# Shaping a nanobody against a bacterial DUF3764 domain-containing protein

The target is a bacterial DUF3764 domain-containing protein: MAKFALIKFKINNDFHDWEQVFYSHQPLARQAGILELFHAKQADDPSSVAVLMTASSFDVFDDFMKNAAEEIASSGHILESTEVTMYEN

The starting nanobody, numbered sequentially rather than by an antibody scheme: EVQLVESGGGLVQPGRSLTLSCAASGFTVSGNFLGWYRQAPGKQRELVAAILGGSKNYADSVKGRFTISRDNAKNSIYLQMNSLRPEDTALYYCARIDILPRFGLKRYWGQGTQVTVSS

Computed backbone of the complex, before any changes:
Amino acid sequence: MAKFALIKFKINNDFHDWEQVFYSHQPLARQAGILELFHAKQADDPSSVAVLMTASSFDVFDDFMKNAAEEIASSGHILESTEVTMYEN
Amino acid sequence: EVQLVESGGGLVQPGRSLTLSCAASGFTVSGNFLGWYRQAPGKQRELVAAILGGSKNYADSVKGRFTISRDNAKNSIYLQMNSLRPEDTALYYCARIDILPRFGLKRYWGQGTQVTVSS
């Protein structure tokens, strides 16, 4: 059964600058077992971003988010704004 | 035991500066997510500035005027507050912010230090 995390947050920089850092982190995320399915800015608020990720367990997400918090913050992702909703199929 | 002790508050005139200090014990400020919050009378506690590693973030209302910093040797964080305005009047709290599953955030608070900006 696949697990999914929908992650919504605000950024403090331009979306394309955030996106470049996000791309640079994806090899490490893949090594941790996390695959990105989707990322986009909100159409009427470009400082609001959504990312959809999949992994084999919710613990994989939680461990990655905790261990990579510093790198995530360095992208412009405002950690305090983060909302996570978990899904499974 | 996690402890945070704020100091440096006071009464100042508009346009002046203050530096707040927060001394941590029971953990090292290096590698921890820390921030300054403030609470004006009758209002909710709001984030002012946060620091994690080399990354800093500020509330829009203080950008360009306030600077958060960390001194690992003194195990402390600071808030430099420039160009103070009456609306900056509040009780300022230092906090350690723990990241929990699902990106939950748990804060450990200090006792606060009062900043009053008045003519």

All structures and binding effects described here are computed predictions, not experimental findings.

## The CDR loops and the target's helices

Round 1 evaluates lysine in place of Ala50 and arginine in place of Leu52, and the predicted effect on binding is strongly unfavorable. In the starting design, the first parent, CDR2's Leu52 rests against target Ala69 and Glu70, while Ala50 grazes target Glu80. The variant has no reliable pose. Two long, charged side chains may fit poorly here despite the nearby acids.

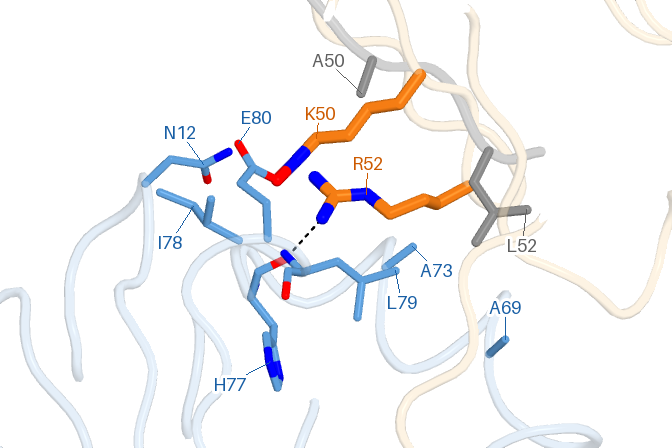
Arginine at 52 and lysine at 50 near target Ala69 and Glu80, with old side chains gray, new ones orange and target residues blue. Here and below, any dashes link polar atoms that lie close in one sampled model; the text goes by what most predictions agree on, which may be fewer bonds.

In round 2, histidine in place of Ala50 with serine in place of Phe103 severely compromises predicted affinity. CDR3's Phe103 nestles among target Met65, Leu79, Thr82 and Val84. A small, polar serine would probably leave this mostly hydrophobic patch uncovered, but the variant cannot be placed with confidence, and either replacement could be responsible.

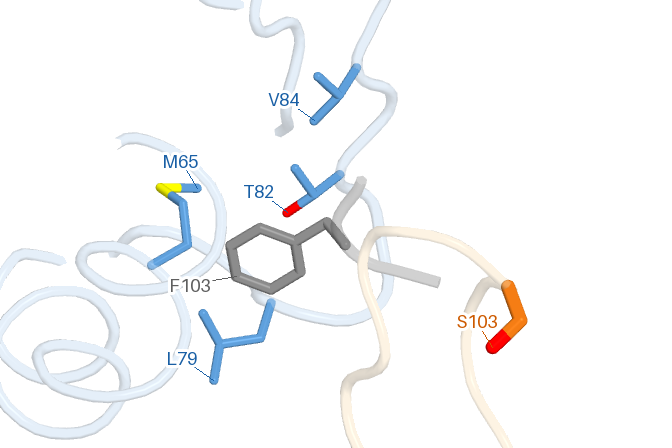
Serine in place of Phe103, laid onto the parent's pose, with target Met65, Leu79, Thr82 and Val84.

Round 3 makes two changes: histidine in place of both Phe33 and Pro101. The computed outcome is a steep decline in binding. The parent's Phe33, in CDR1, lies against target Leu79 and Glu80, and its Pro101 against target Asp62. Polar rings may substitute poorly for these nonpolar ones, though no dependable pose supports that inference.

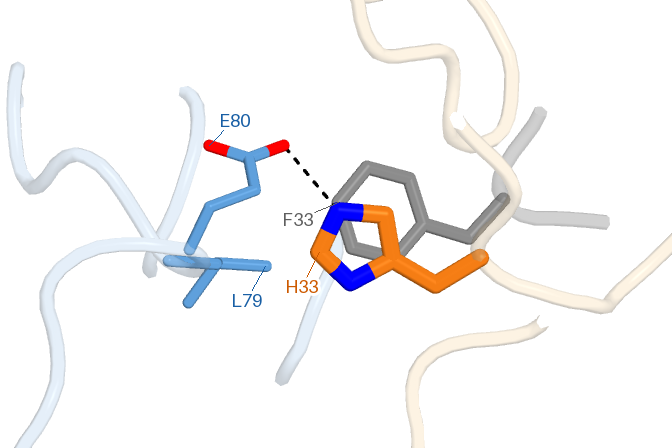
Histidine in place of Phe33, with target Leu79 and Glu80.

If round 4's threonine in place of Ser55 and tyrosine in place of Arg102 are engineered in, the target is expected to find a far looser partner. Ser55 touches target Ala73 and hydrogen-bonds to the backbone of target Ser74. Arg102 meets target Met86 and bonds through its own backbone to target Asp62. The variant's placement is too uncertain to show which contacts survive.

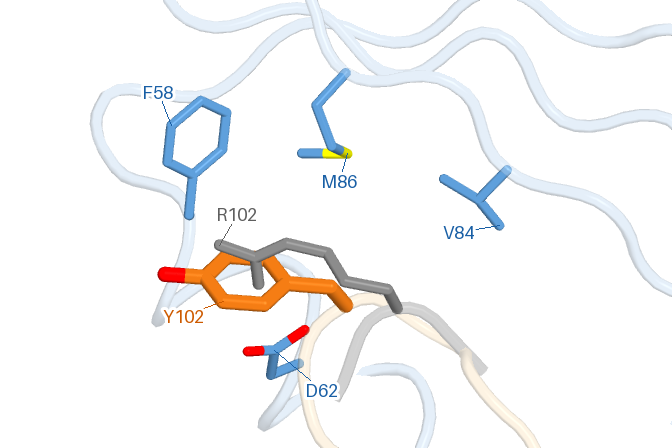
Tyrosine in place of Arg102, with target Phe58, Asp62, Val84 and Met86.

Round 5 assesses methionine in place of Phe33 and arginine in place of Gly53, and the prediction is highly unfavorable. The pair removes the ring beside target Leu79 and adds bulk where glycine only brushes target Glu70. Either might disturb the fit, and no trustworthy pose emerges.

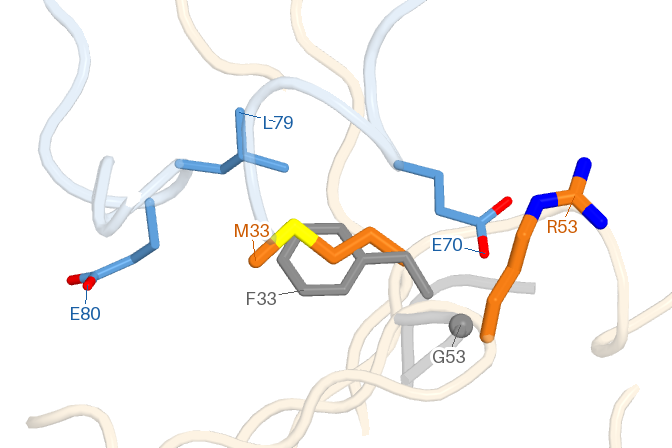
Methionine at 33 and arginine at 53, with target Glu70, Leu79 and Glu80.

## The hydrophobic patch and its acidic borders

In round 6, methionine in place of Phe103 with alanine in place of Leu105 sharply reduces modelled affinity. The binder gives up its ring on the hydrophobic patch and shortens a side chain that leans on target Glu80. Lost packing is a plausible cause, although the new arrangement is unresolved. The starting design remains the parent.

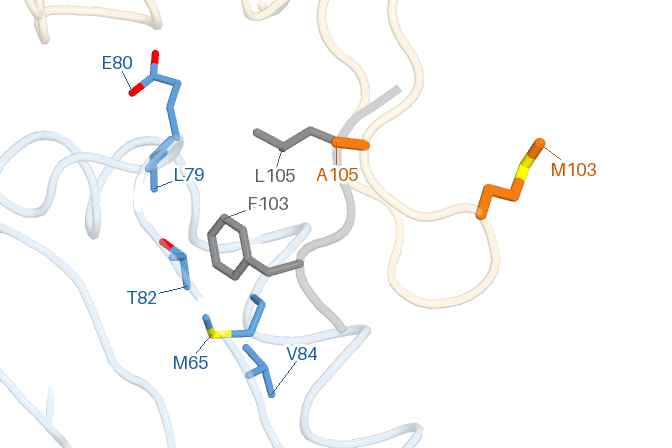
Methionine at 103 and alanine at 105, laid onto the parent's pose, with target Met65, Leu79, Glu80 and Val84.

Round 7 introduces valine in place of Ser55 and tryptophan in place of Phe103. The predicted outcome is improved binding. Trp103 keeps the contacts with target Met65, Leu79, Thr82 and Val84 and adds a hydrogen bond to the Leu79 backbone, which phenylalanine's ring cannot donate. Val55 trades serine's hydrogen bond for packing against target Ser74, and the binder's Gly54 backbone gains a bond to target Glu70. The credit cannot be divided, and both replacements enter the new parent.

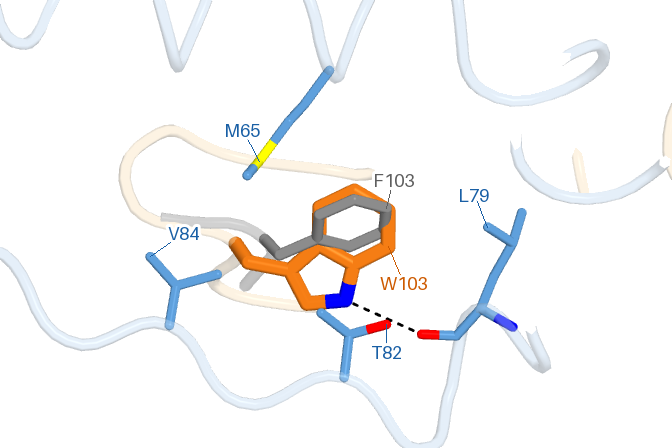
Tryptophan in place of Phe103, with target Met65, Leu79, Thr82 and Val84.

Given alanine in place of Phe33 and lysine in place of Pro101 in round 8, the binder is predicted to be a much looser partner. Ala33 no longer reaches target Leu79, while Lys101 touches target Asp62 without forming a salt bridge. Binder Tyr37 gains a hydrogen bond and Arg107 a salt bridge to target Glu80, apparently too little to compensate.

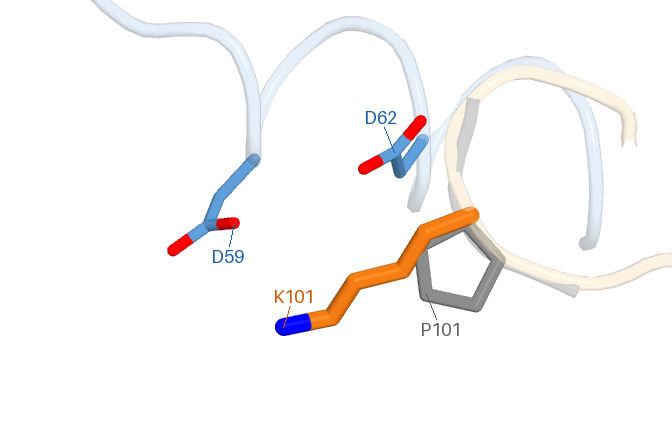
Lysine in place of Pro101, with target Asp59 and Asp62.

Round 9 evaluates tyrosine in place of Arg102 alone, and the computed call is unfavorable. Tyrosine preserves the packing with target Phe58 and Met86 and the backbone bond to target Asp62, but loses arginine's salt bridges to target Asp59 and Asp62. This suggests that the site rewards positive charge as well as packing.

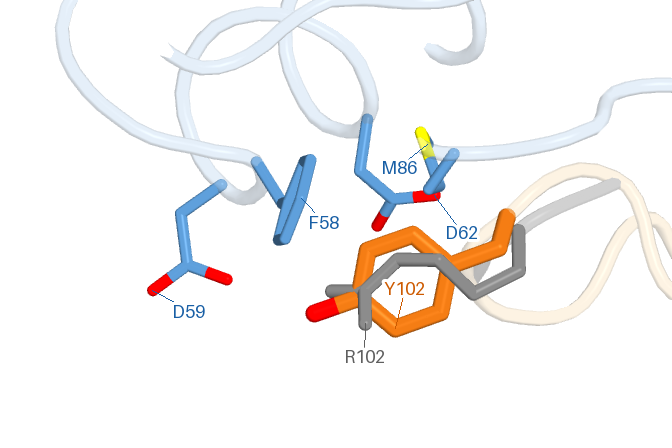
Tyrosine in place of Arg102, with target Phe58, Asp59, Asp62 and Met86.

In round 10, asparagine in place of Gly104 boosts predicted affinity. Neither residue makes lasting contact with the target, so contacts do not explain the gain. Asparagine allows less backbone freedom than glycine and might steady CDR3 beside Trp103. Asn104 is carried forward.

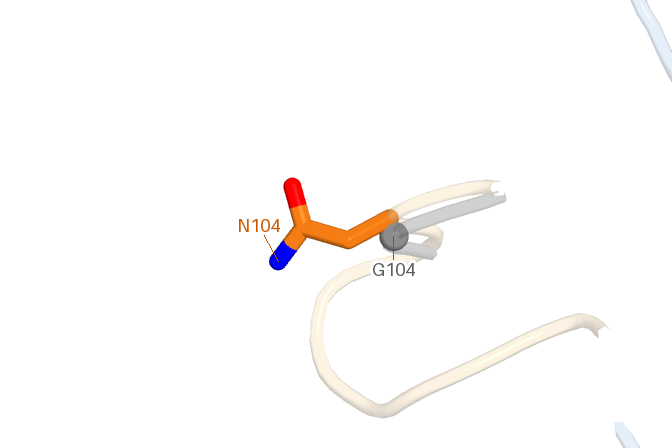
Asparagine in place of Gly104, with no target residue near enough to draw.

Round 11 brings arginine in place of Gly53 and lysine in place of Arg102. The modelled outcome is a decline in binding. Arg53 forms a salt bridge with target Glu70, but the bond from binder Gly54 to that residue disappears. Lys102, although positive, loses the salt bridge to target Asp62 and the contact with target Phe58. Arginine's reach and flat guanidinium group may matter at 102, though this pair does not isolate the effect.

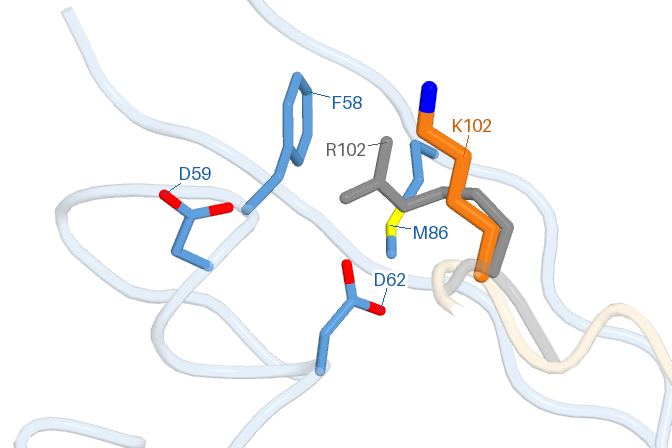
Lysine in place of Arg102, with target Phe58, Asp59, Asp62 and Met86.

## CDR2 by the target's His77 loop, CDR3 by its Asp62 helix

If tyrosine in place of Val55 and glutamine in place of Asn57 are built in, as in round 12, the target is expected to find a tighter partner. Tyr55 extends the packing on target Ala73 and Ser74 to Glu70. Gln57, one methylene longer, stays against target Ile78 but exchanges hydrogen bonds with target Asn12 and Glu80 for bonds to the backbone of target His77 and Leu79. Binder Tyr37 now engages target Glu80, and binder Leu52 reaches target Leu79. Either replacement may drive the gain, and both join the parent.

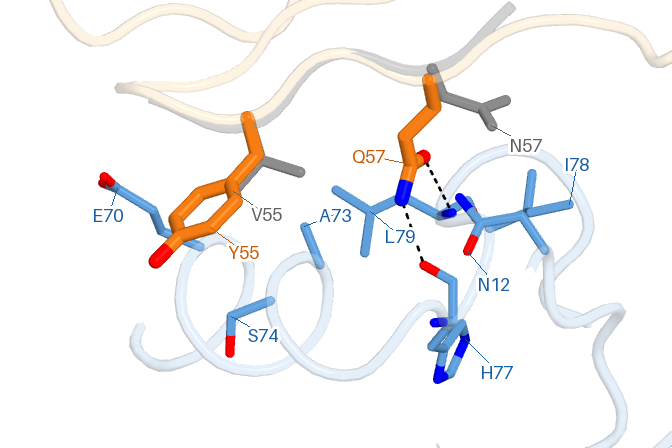
Glutamine at 57 and tyrosine at 55, with target Glu70, Ala73, Ser74, His77, Ile78 and Leu79.

Round 13 tests alanine in place of Pro101, and the predicted effect is strongly unfavorable. Alanine makes a backbone hydrogen bond to target Asp62 but loses proline's packing there. Proline's ring also restrains the backbone, so it may hold CDR3 in a shape suited to this helix.

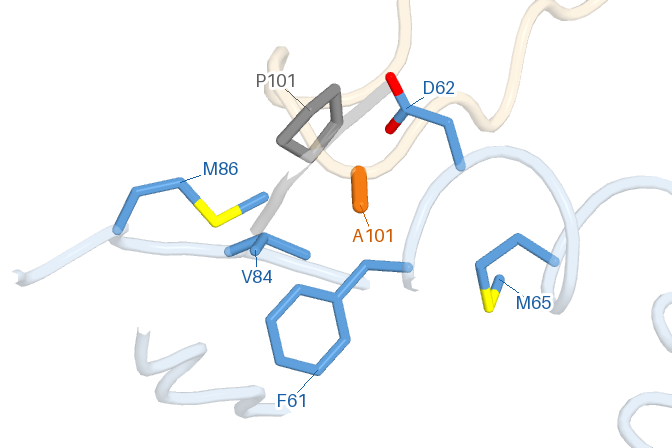
Alanine in place of Pro101, the parent laid onto the new pose, with target Phe61, Asp62 and Met65.

In round 14, leucine in place of Gln57 greatly weakens computed affinity. Leucine lies against target Ile78 and Glu80, but its side chain cannot bond to the target's backbone. The binder's Tyr37 also loses target Glu80, and its Leu52 loses target Leu79. The glutamine amide seems to anchor this region in a way that similar bulk cannot.

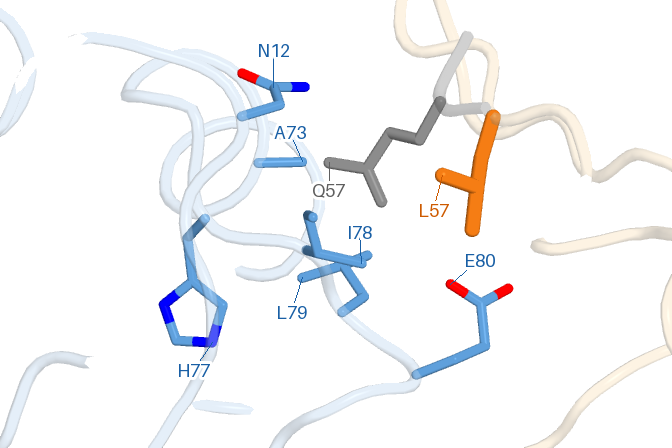
Leucine in place of Gln57, with target His77, Ile78, Leu79 and Glu80.

## CDR3 and the surface around target Met65

Round 15 puts valine in place of Ile99 and isoleucine in place of Arg102. The outcome is a large predicted decline in binding. Val99 loses isoleucine's glancing contacts with target Lys66 and Ala69. Ile102 meets target Phe61, Asp62 and Met86 and keeps the backbone bond, but forfeits the salt bridge and the contact with target Phe58. Binder Pro101 also slips off target Asp62, so the damage may be spread along the loop.

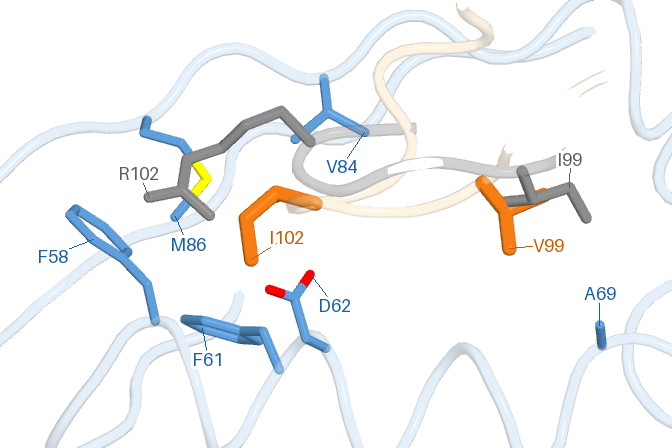
Isoleucine at 102 and valine at 99, with target Phe58, Phe61, Asp62, Ala69 and Met86.

With tryptophan in place of Ile99 in round 16, the target is predicted to find a far looser partner. Trp99 presses against target Met65, Ala69 and Leu79, while binder Leu100 meets target Asp62 and Arg102 bridges to target Asp59. However, binder Leu52, Tyr55 and Pro101 lose their packing with target Leu79, Glu70 and Asp62, respectively. The large ring appears to win contacts by displacing more useful ones.

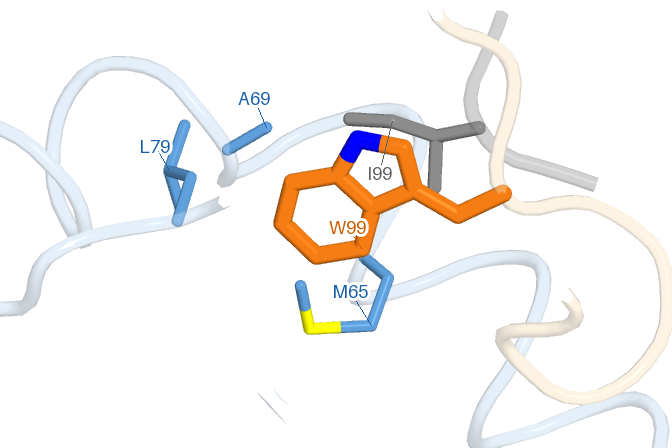
Tryptophan in place of Ile99, with target Met65, Ala69 and Leu79.

Round 17 evaluates tyrosine in place of Trp103 and glutamate in place of Leu105, and the computed call is highly unfavorable. No reliable pose is found. Tyrosine may fail to reproduce the indole's fit and its bond to target Leu79, while Glu105 could be repelled by target Glu80, where leucine rests in the parent.

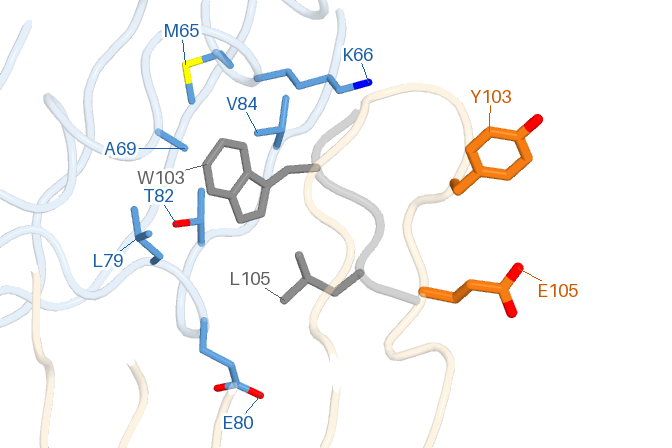
Tyrosine at 103 and glutamate at 105, laid onto the parent's pose, with target Met65, Leu79, Glu80 and Val84.

In round 18, leucine in place of Trp103 severely compromises predicted affinity. Leucine still touches target Met65 and Thr82 but loses target Leu79 and Val84, along with the backbone hydrogen bond. Binder Arg102 picks up target Val84, while binder Leu52 parts from target Leu79. Hydrophobicity alone seems insufficient at 103.

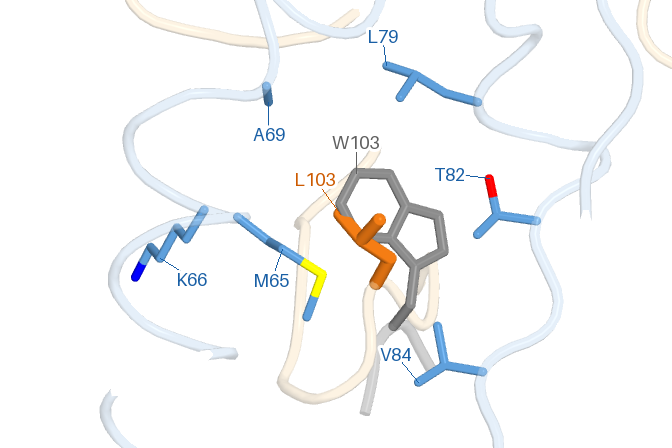
Leucine in place of Trp103, with target Met65, Leu79, Thr82 and Val84.

## The whole interface

The best design of the series comes from round 12, carries Tyr55, Gln57, Trp103 and Asn104, and is predicted to bind far better than the start, with a confidently modelled interface.

Its sequence: EVQLVESGGGLVQPGRSLTLSCAASGFTVSGNFLGWYRQAPGKQRELVAAILGGYKQYADSVKGRFTISRDNAKNSIYLQMNSLRPEDTALYYCARIDILPRWNLKRYWGQGTQVTVSS

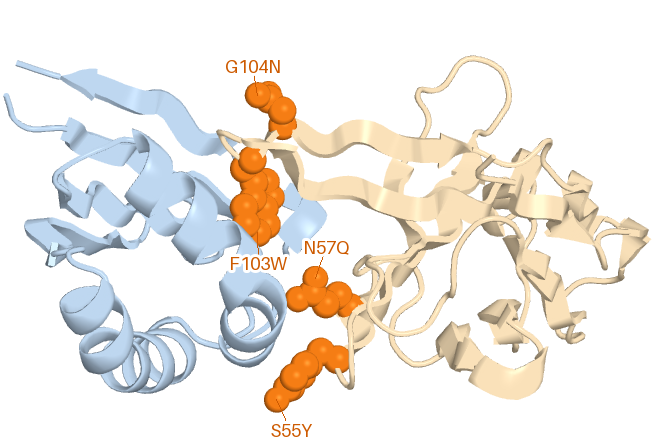
The whole complex, with the target pale blue, the binder pale orange and side chains that differ from the start as orange spheres.

In CDR3, the predictions favor tryptophan at 103, a broad ring that covers target Met65, Leu79, Thr82 and Val84 and donates a hydrogen bond to the target's backbone. Beside it they favor arginine at 102, combining packing with a salt bridge to target Asp62, rigid proline at 101, and asparagine over glycine at 104.

In CDR2, they favor a glutamine amide at 57 for the backbone of target His77 and Leu79, together with tyrosine at 55 along the neighboring helix. Binder Phe33 and Leu52 cover target Leu79, and binder Tyr37, Leu47, Leu105 and Arg107 surround target Glu80, although none of these is tested alone.

The predictions disfavor a smaller aliphatic residue at 103, loss of arginine at 102 or proline at 101, a nonpolar side chain at 57 and a bulky ring at 99. Pairs that place positive charge at 50, 52 or 53 also fare poorly, so a nearby target acid is not reason enough to add a basic residue.